Designing a minibinder against an NAD(FAD)-dependent dehydrogenase

The target is an NAD(FAD)-dependent dehydrogenase from Alphaproteobacteria, possibly just one domain of it. Its site combines helix surfaces with neighboring loops.

Target sequence: MTQLKPVSDRLYVAGQIAPEDFAVAAEKGVHMVICNRPDGENPDQPTAQQMAHWAKEHGLSFVHIPVAGGQITPDAIARMEQALKEGWRDNGRVLAYCLSGMRSTALWAAAMVASKRQGVADVMSAAQMAGYDLTPLAPMLHMLEAQRPS

Starting binder, 73 residues: SKKEELKKELILLVEFLEFLINDKKIFLMLMEKVKESGGDKKDVEMAQNFGKHFVEATKHFVKKIKELIKKLQ

Modelled complex:
């Protein structure tokens, strides 16, 4: 069973999840699952379409926001901001996953800083407590923090 | 298993290094904008050369680590 790691009171991150993890996520109050893995990254991984099907079977919404090669784009950040806002409606929680959880955590951190919901120090500390060293992203996060809200 | 735990740690290291590469690619892009805005050509080119070598060396490490991950399968 995949470990769901809280990075806030409203978000879990994880490595690749299995079909049985959707029931566990639902029990933890998750309303939305976000996949940050590109399709075809590993030959044995389920496609985003298959994962969306299994999420629907458990009454969970599903969003696919692929992050490849450590590239966090403005479009991915904006999509993550919107997905989190939707998933948090009605006291919902969100589960975001990739291969290890690292990319999901990084994209969450970027979304929080870009939307002015959390500062850089706070998101980096929360990530570290969940086991993810976001040090390589600190310059990008500071640049996002300095930008005007869009 | 210890083999599976090592594989997970190597995957985390790869993803850390991939983010580091993209940080330096952003730096190189910003240096080009500084040059276009009248920055000292020698200083900008020195910084770009350093950044390019850093990216290439780090990509080499990533490739070697990915080869190790395959050997652990």
């Amino acid at each position: 069973m995949t470990q769901l790691k809280p990075v806030s009171d409203r978000l879990y991150v994880a490595g690749q999840i299995a079909p049985e993890d959707f029931a566990v996520a639902a029990e933890k109050g998750v309303h939305m699952v976000i996949c940050n893995r590109p399709d075809g990254e590993n030959p044995d991984q389920p496609t985003a379409q298959q994962m969306a099907h299994w999420a629907k079977e458990h009454g969970l919404s599903f969003v696919h926001i692929p992050v490849a090669g450590g590239q966090i784009t403005p479009d991915a950040i904006a999509r993550m901001e919107q997905a989190l806002k939707e998933g948090w409606r009605d006291n919902g929680r969100v589960l975001a996953y990739c291969l290890s959880g690292m990319r999901s955590t990084a994209l969450w951190a970027a979304a929080m800083v870009a939307s002015k919901r959390q500062g850089v120090a706070d998101v980096m500390s929360a990530a570290q407590m969940a086991g993810y060293d976001l040090t390589p992203l600190a310059p990008m996060l500071h640049m996002l923090e300095a930008q005007r809200p869009s | 298993s210890k083999k599976e735990e090592l594989k997970k740690e190597l995957i985390l290291l790869v993803e850390f290094l991939e983010f580091l590469i993209n940080d330096k690619k952003i730096f190189l892009m910003l240096m080009e904008k500084v040059k276009e805005s009248g920055g000292d050509k020698k200083d900008v080119e020195m910084a770009q050369n350093f950044g390019k070598h850093f990216v290439e060396a780090t990509k080499h490490f990533v490739k070697k680590i990915k080869e190790l991950i395959k050997k652990l399968q």

The site spans the target's Gly69 to Pro74, Leu99 to Ala106, and Gly131 to Met143. All structures and binding effects here come from computation, with nothing measured. Each trial edits the best design so far, initially the starting binder, and is compared with it. Edited residues belong to the binder, in its first helix unless noted, and the residues they touch belong to the target.

1. F16D, F19Y and L20R replace residues that all touch the target's Pro136, with Phe19 also reaching Ile72, Met102, Arg103, Ala106 and Leu137. Does the variant hold on as well as before? No, predicted binding is far weaker, and no reliable pose emerges. Putting charges against this largely nonpolar surface is probably costly.

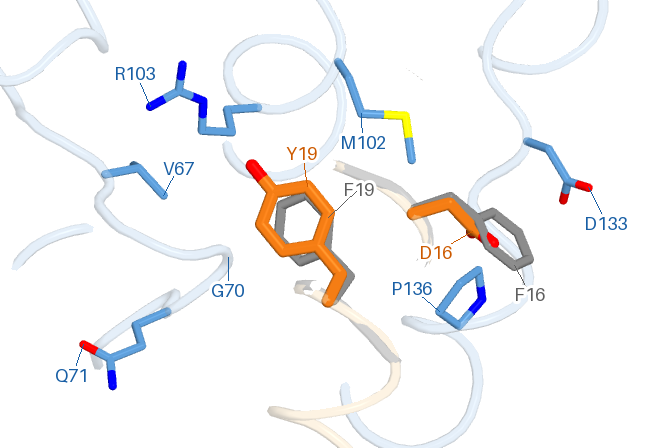
F19Y and F16D overlaid on the earlier pose near Met102, Arg103 and Pro136, with old side chains gray, new ones orange and target residues blue. Dashes in these pictures mark polar contacts in a single prediction; the description keeps to bonds found in a majority of the models.

2. E18N, F19M and L20Y alter contacts with Gly69, the Phe19 pocket and Pro136, respectively. Is predicted binding up, down or flat? Down. Asn18 and Tyr20 keep their partners, but Met19 touches only Met102, Leu134 and Pro136. A flexible chain seems to fill the pocket less well than a ring.

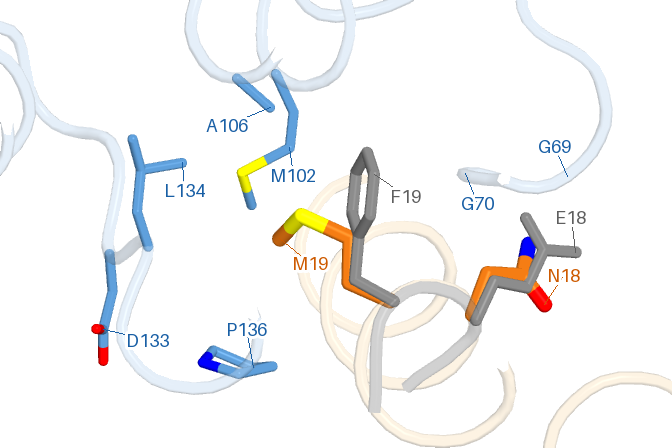
F19M and E18N near the target's Gly69, Met102 and Pro136.

3. L12S, F19M and N22T change Leu12, which lies against Tyr132, the pocket residue Phe19, and Asn22, beside Gly70 and Gln71. Do they help or hurt? They hurt predicted binding badly, leaving no dependable pose. Trimming side chains along the helix may remove too much contact surface.

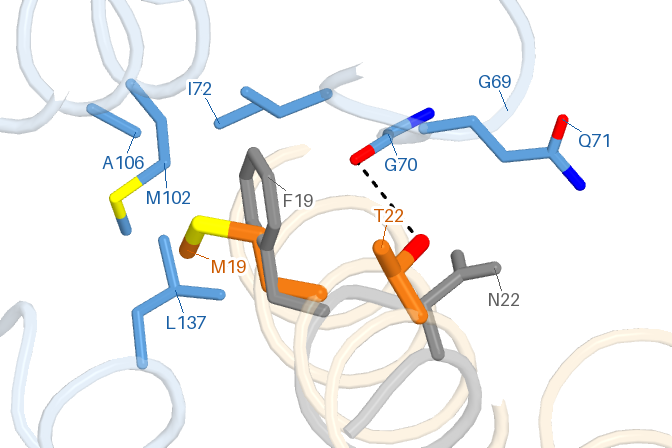
F19M and N22T near the target's Gly70, Gln71 and Ile72.

4. F19I and N22Y change the pocket residue and the contact with Gly70 and Gln71, while Q48E alters a second-helix position with no lasting contact. What would you expect for binding? It is predicted to weaken. Tyr22 reaches Gln71, Ile72 and Thr73, but Ile19 lacks the ring's contacts with Met102, Ala106 and Pro136. The binder's Glu15 also nears the target's like-charged Glu41. Either drawback could contribute.

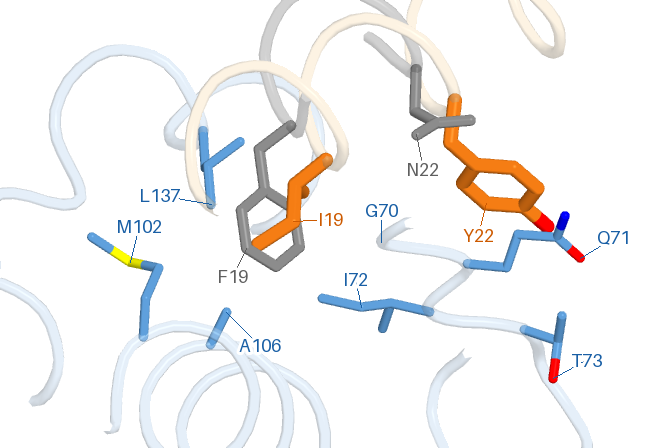
F19I and N22Y near the target's Gln71, Ile72 and Thr73.

5. E15T replaces a glutamate that hydrogen-bonds to Ser100, touches Met102 and forms a salt bridge with Arg103. E18D shortens the residue beside Gly69, and L30F enlarges one grazing Met143. Does binding suffer? Yes, severely in the prediction, and the pose becomes uncertain. Threonine, short and uncharged, cannot reproduce the salt bridge, which is a likely cause.

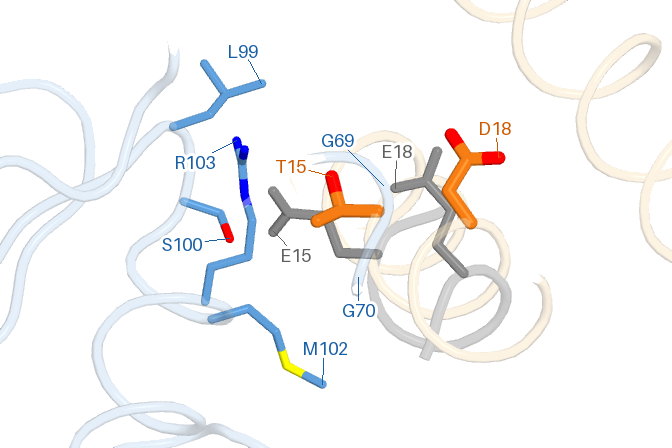
E15T and E18D overlaid on the earlier pose near the target's Gly69, Ser100 and Arg103.

6. I11T and L20N put polar groups where Ile11 meets Leu99 and Leu20 meets Pro136. What happens to binding? It is predicted to decrease. Both contacts persist, but these nonpolar partners offer the new side chains little hydrogen bonding to repay the loss of water.

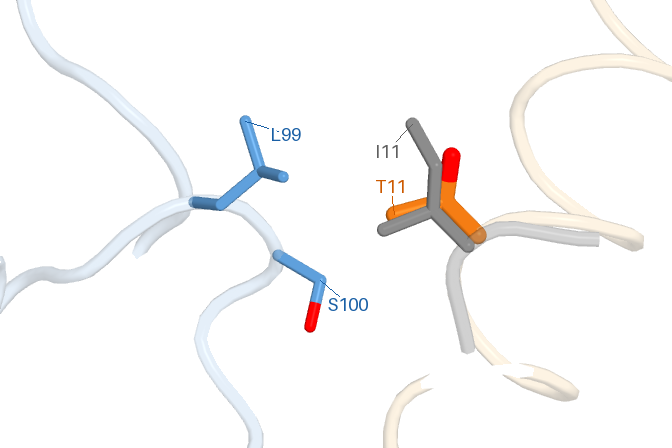
I11T beside the target's Leu99 and Ser100.

7. E15T comes with F16H, which replaces the ring against Met102, Asp133 and Pro136. Does the binder hold on as well without Phe16 and Glu15's link to Arg103? No, modelled binding is much poorer, with no trustworthy pose. Losing the salt bridge and making the neighboring ring polar could both matter.

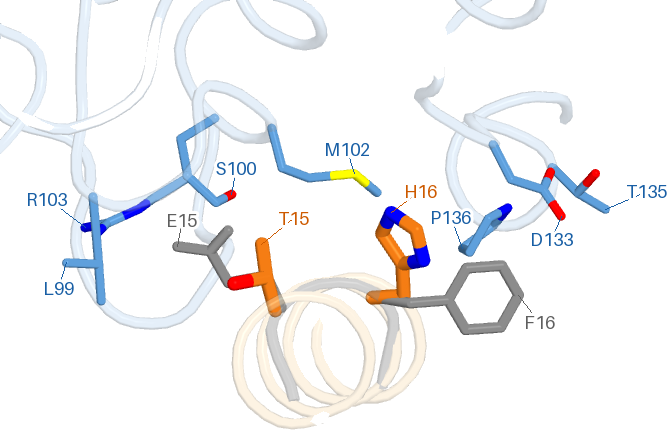
F16H and E15T overlaid on the earlier pose near the target's Met102, Arg103 and Pro136.

8. L12K, D23E and L30P change the residues at Tyr132, Pro139 and, marginally, Met143. Up, down or flat? Predicted binding goes down. Lys12 keeps Tyr132 and hydrogen-bonds to the Gly131 backbone, but approaches the target's positive Lys5. Glu23 stays on Pro139, while Pro30 has no stable contact. Repulsion and proline's strain on the helix may outweigh the new bond.

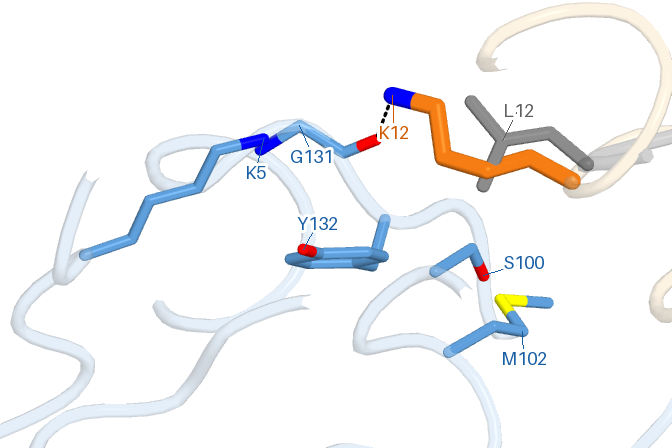
L12K near the target's Lys5, Gly131 and Tyr132.

9. L12I, F16L and L30E alter Leu12 on Tyr132, Phe16 on Met102, Asp133 and Pro136, and Leu30 near Met143. Help or hurt? They hurt greatly in the prediction. Ile12 trades Tyr132 for Ser100, Leu16 loses Asp133, and Glu30 makes no lasting contact. The binder's Phe19 also slips off Pro136, suggesting that shape matters as well as hydrophobicity.

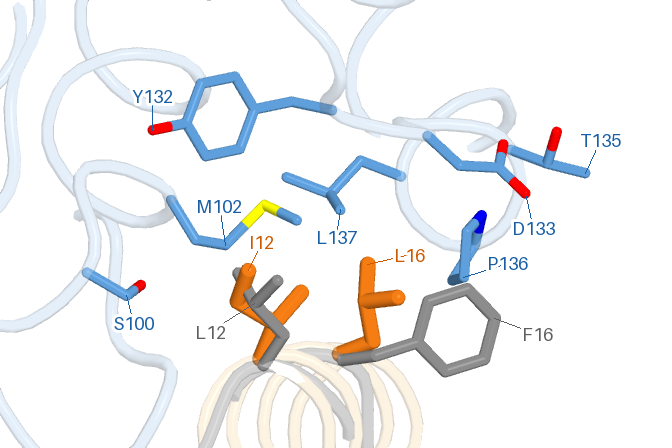
F16L and L12I near the target's Met102, Tyr132 and Pro136.

10. E15Y puts a ring in place of the partner of Ser100 and Arg103, and L30A trims the slight contact with Met143. What should this do to binding? It is expected to weaken sharply, and no credible pose is found. Tyrosine can hydrogen-bond but lacks the charge that seems to suit Arg103.

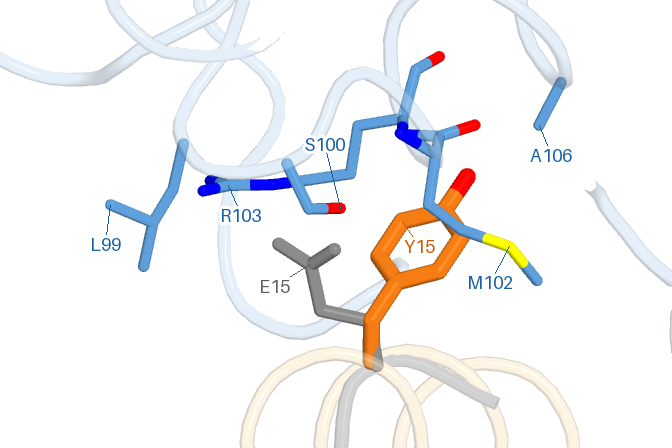
E15Y overlaid on the earlier pose near the target's Ser100 and Arg103.

11. F19H changes the ring between Ile72 and Leu137, and D23G removes the side chain on Pro139. Is binding harmed? Yes, heavily in the prediction, which gives no reliable pose. Histidine may be too polar for the pocket, and glycine tends to loosen helices.

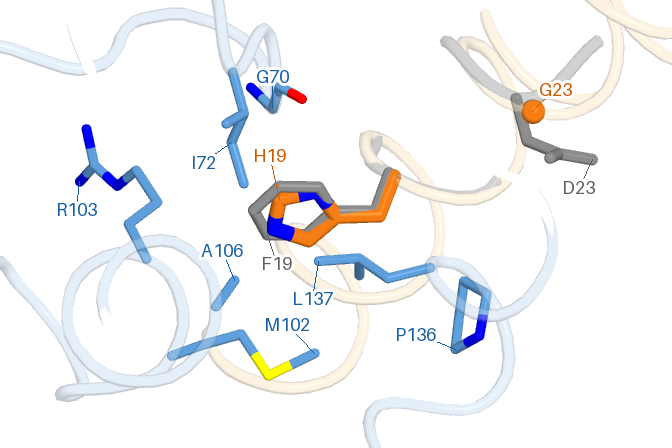
F19H and D23G near the target's Ile72, Pro136 and Leu137.

12. E15D shortens the acid paired with Arg103, and F19N puts a small amide in the Phe19 pocket. What becomes of binding? Its predicted strength falls steeply, and the pose is unresolved. Aspartate may not reach far enough, though the underfilled pocket could explain the loss by itself.

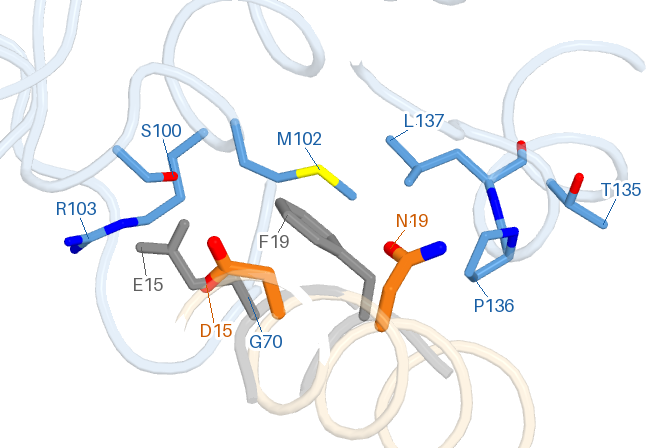
F19N and E15D overlaid on the earlier pose near the target's Ser100, Arg103 and Leu137.

13. N22Y enlarges the residue beside Gly70 and Gln71, and H60V changes a second-helix residue with no stable contact. Does the binder hold on as well? Yes, and better, by prediction. Tyr22 keeps both neighbors, adds Ile72 and hydrogen-bonds to its backbone, while Val60 makes no lasting contact. The fuller grip on the loop probably helps, this time with Phe19 intact, although neither edit is tested alone. Both carry forward in the new best design so far.

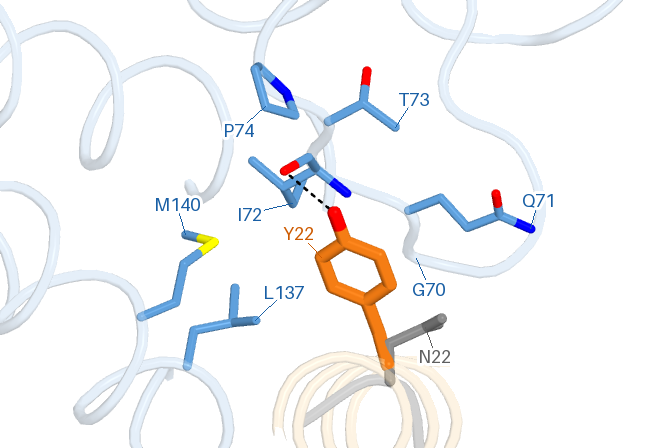
N22Y beside the target's Gly70, Gln71, Ile72 and Thr73.

14. L12E, F19W and L30Y replace Leu12, now touching Met102 and Tyr132, Phe19 in its pocket, and Leu30 on Met143. Up, down or flat? Predicted binding is far down, without a dependable pose. Tryptophan may overfill the pocket, and glutamate is a poor match for the nonpolar contacts of Leu12.

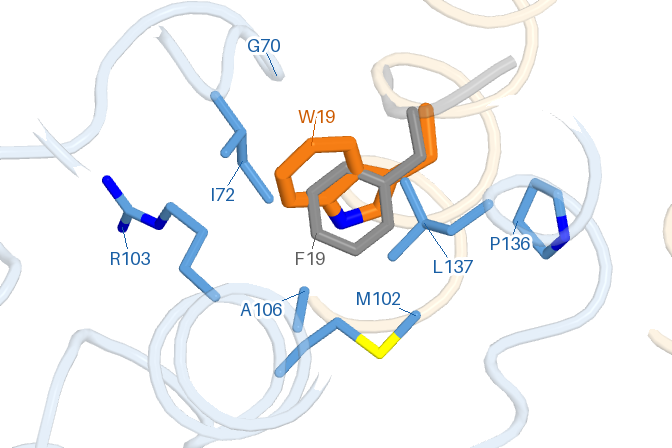
F19W near the target's Ile72, Ala106 and Leu137.

15. E18Q changes the Gly69 contact, F19Y adds a hydroxyl to the pocket ring, and Y22E replaces the ring bonded to Ile72. Do they help or hurt? They hurt predicted binding greatly. Gln18 and Tyr19 keep the old contacts, but Glu22 retains only Gln71. The lost loop grip is a likely cause, and burying the hydroxyl may add to it.

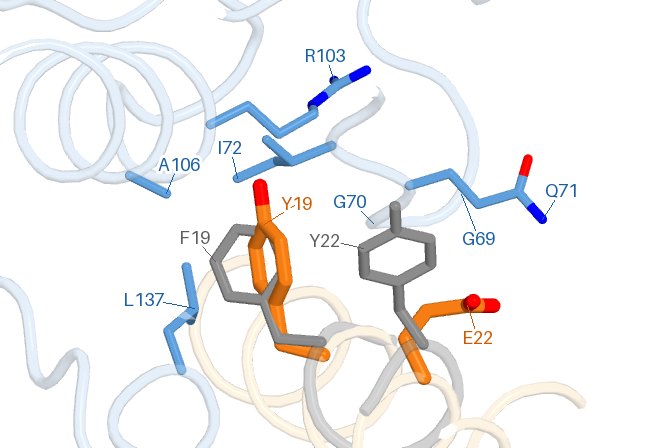
F19Y and Y22E near the target's Gly70, Gln71 and Ile72.

16. E18T, L20I and D23V put branched side chains where the binder meets Gly69, Pro136 and Pro139. What would you expect? Binding is predicted to strengthen greatly. Thr18 only brushes Gly69 and Gly70, Ile20 stays on Pro136, and Val23 touches Leu137 as well as Pro139. The binder's Phe16 gains Thr135, and its second-helix Phe50 gains Pro139 and Met143. Replacing an acid with valine may let this nonpolar patch close up, but the credit is shared. All three edits carry forward.

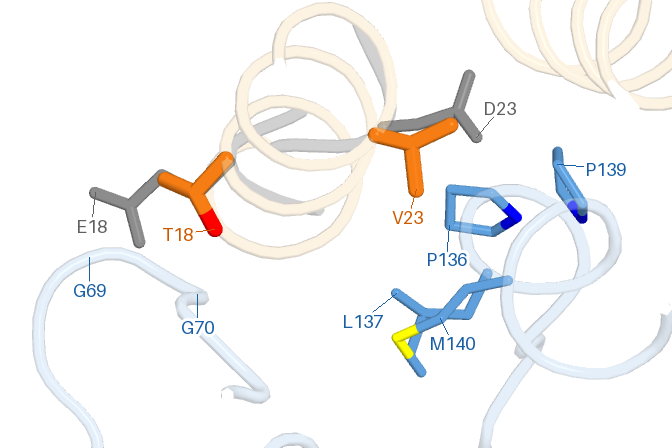
D23V and E18T near the target's Gly69, Leu137 and Pro139.

17. E15K reverses the charge facing Arg103, F19L removes the pocket ring, and L30I alters a glancing contact with Met143. Does binding suffer? Yes, drastically in the prediction, with no convincing pose. Lysine probably repels Arg103, and leucine may leave the pocket partly empty.

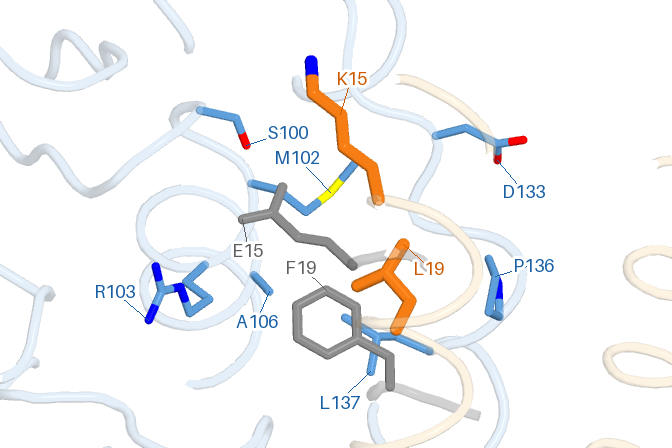
F19L and E15K near the target's Ser100, Arg103 and Leu137.

The best design overall comes from trial 16 and carries E18T, L20I, N22Y, D23V and H60V. It is predicted to bind far better than the start, with a confidently modelled interface.

Final sequence: SKKEELKKELILLVEFLTFIIYVKKIFLMLMEKVKESGGDKKDVEMAQNFGKHFVEATKVFVKKIKELIKKLQ

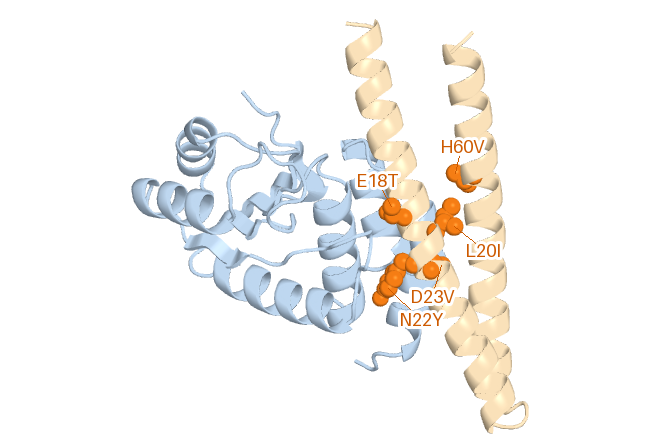
The final complex, with the target pale blue, the binder pale orange and the changed side chains as orange spheres.

The predictions favor a binder with Phe19 in the pocket formed by the target's Ile72, Met102, Arg103, Ala106, Pro136 and Leu137, and with Glu15 paired to the target's Ser100 and Arg103. Every variant replacing either fares worse, though always alongside other edits. Around them, the binder does best with nonpolar Ile11 on Leu99, Leu12 on Tyr132, Phe16 and Ile20 on Pro136, and Val23 on Leu137 and Pro139, while Tyr22 grips the Ile72 backbone.

The binder's second helix adds support in the final model: Phe50 lies on the target's Pro139 and Met143, Val60 now touches Thr135, and Lys64 forms a salt bridge with Asp133. The predictions argue against polar or charged side chains on the nonpolar patch, against resizing the ring at binder position 19, and against giving up the long acidic side chain opposite the target's Arg103.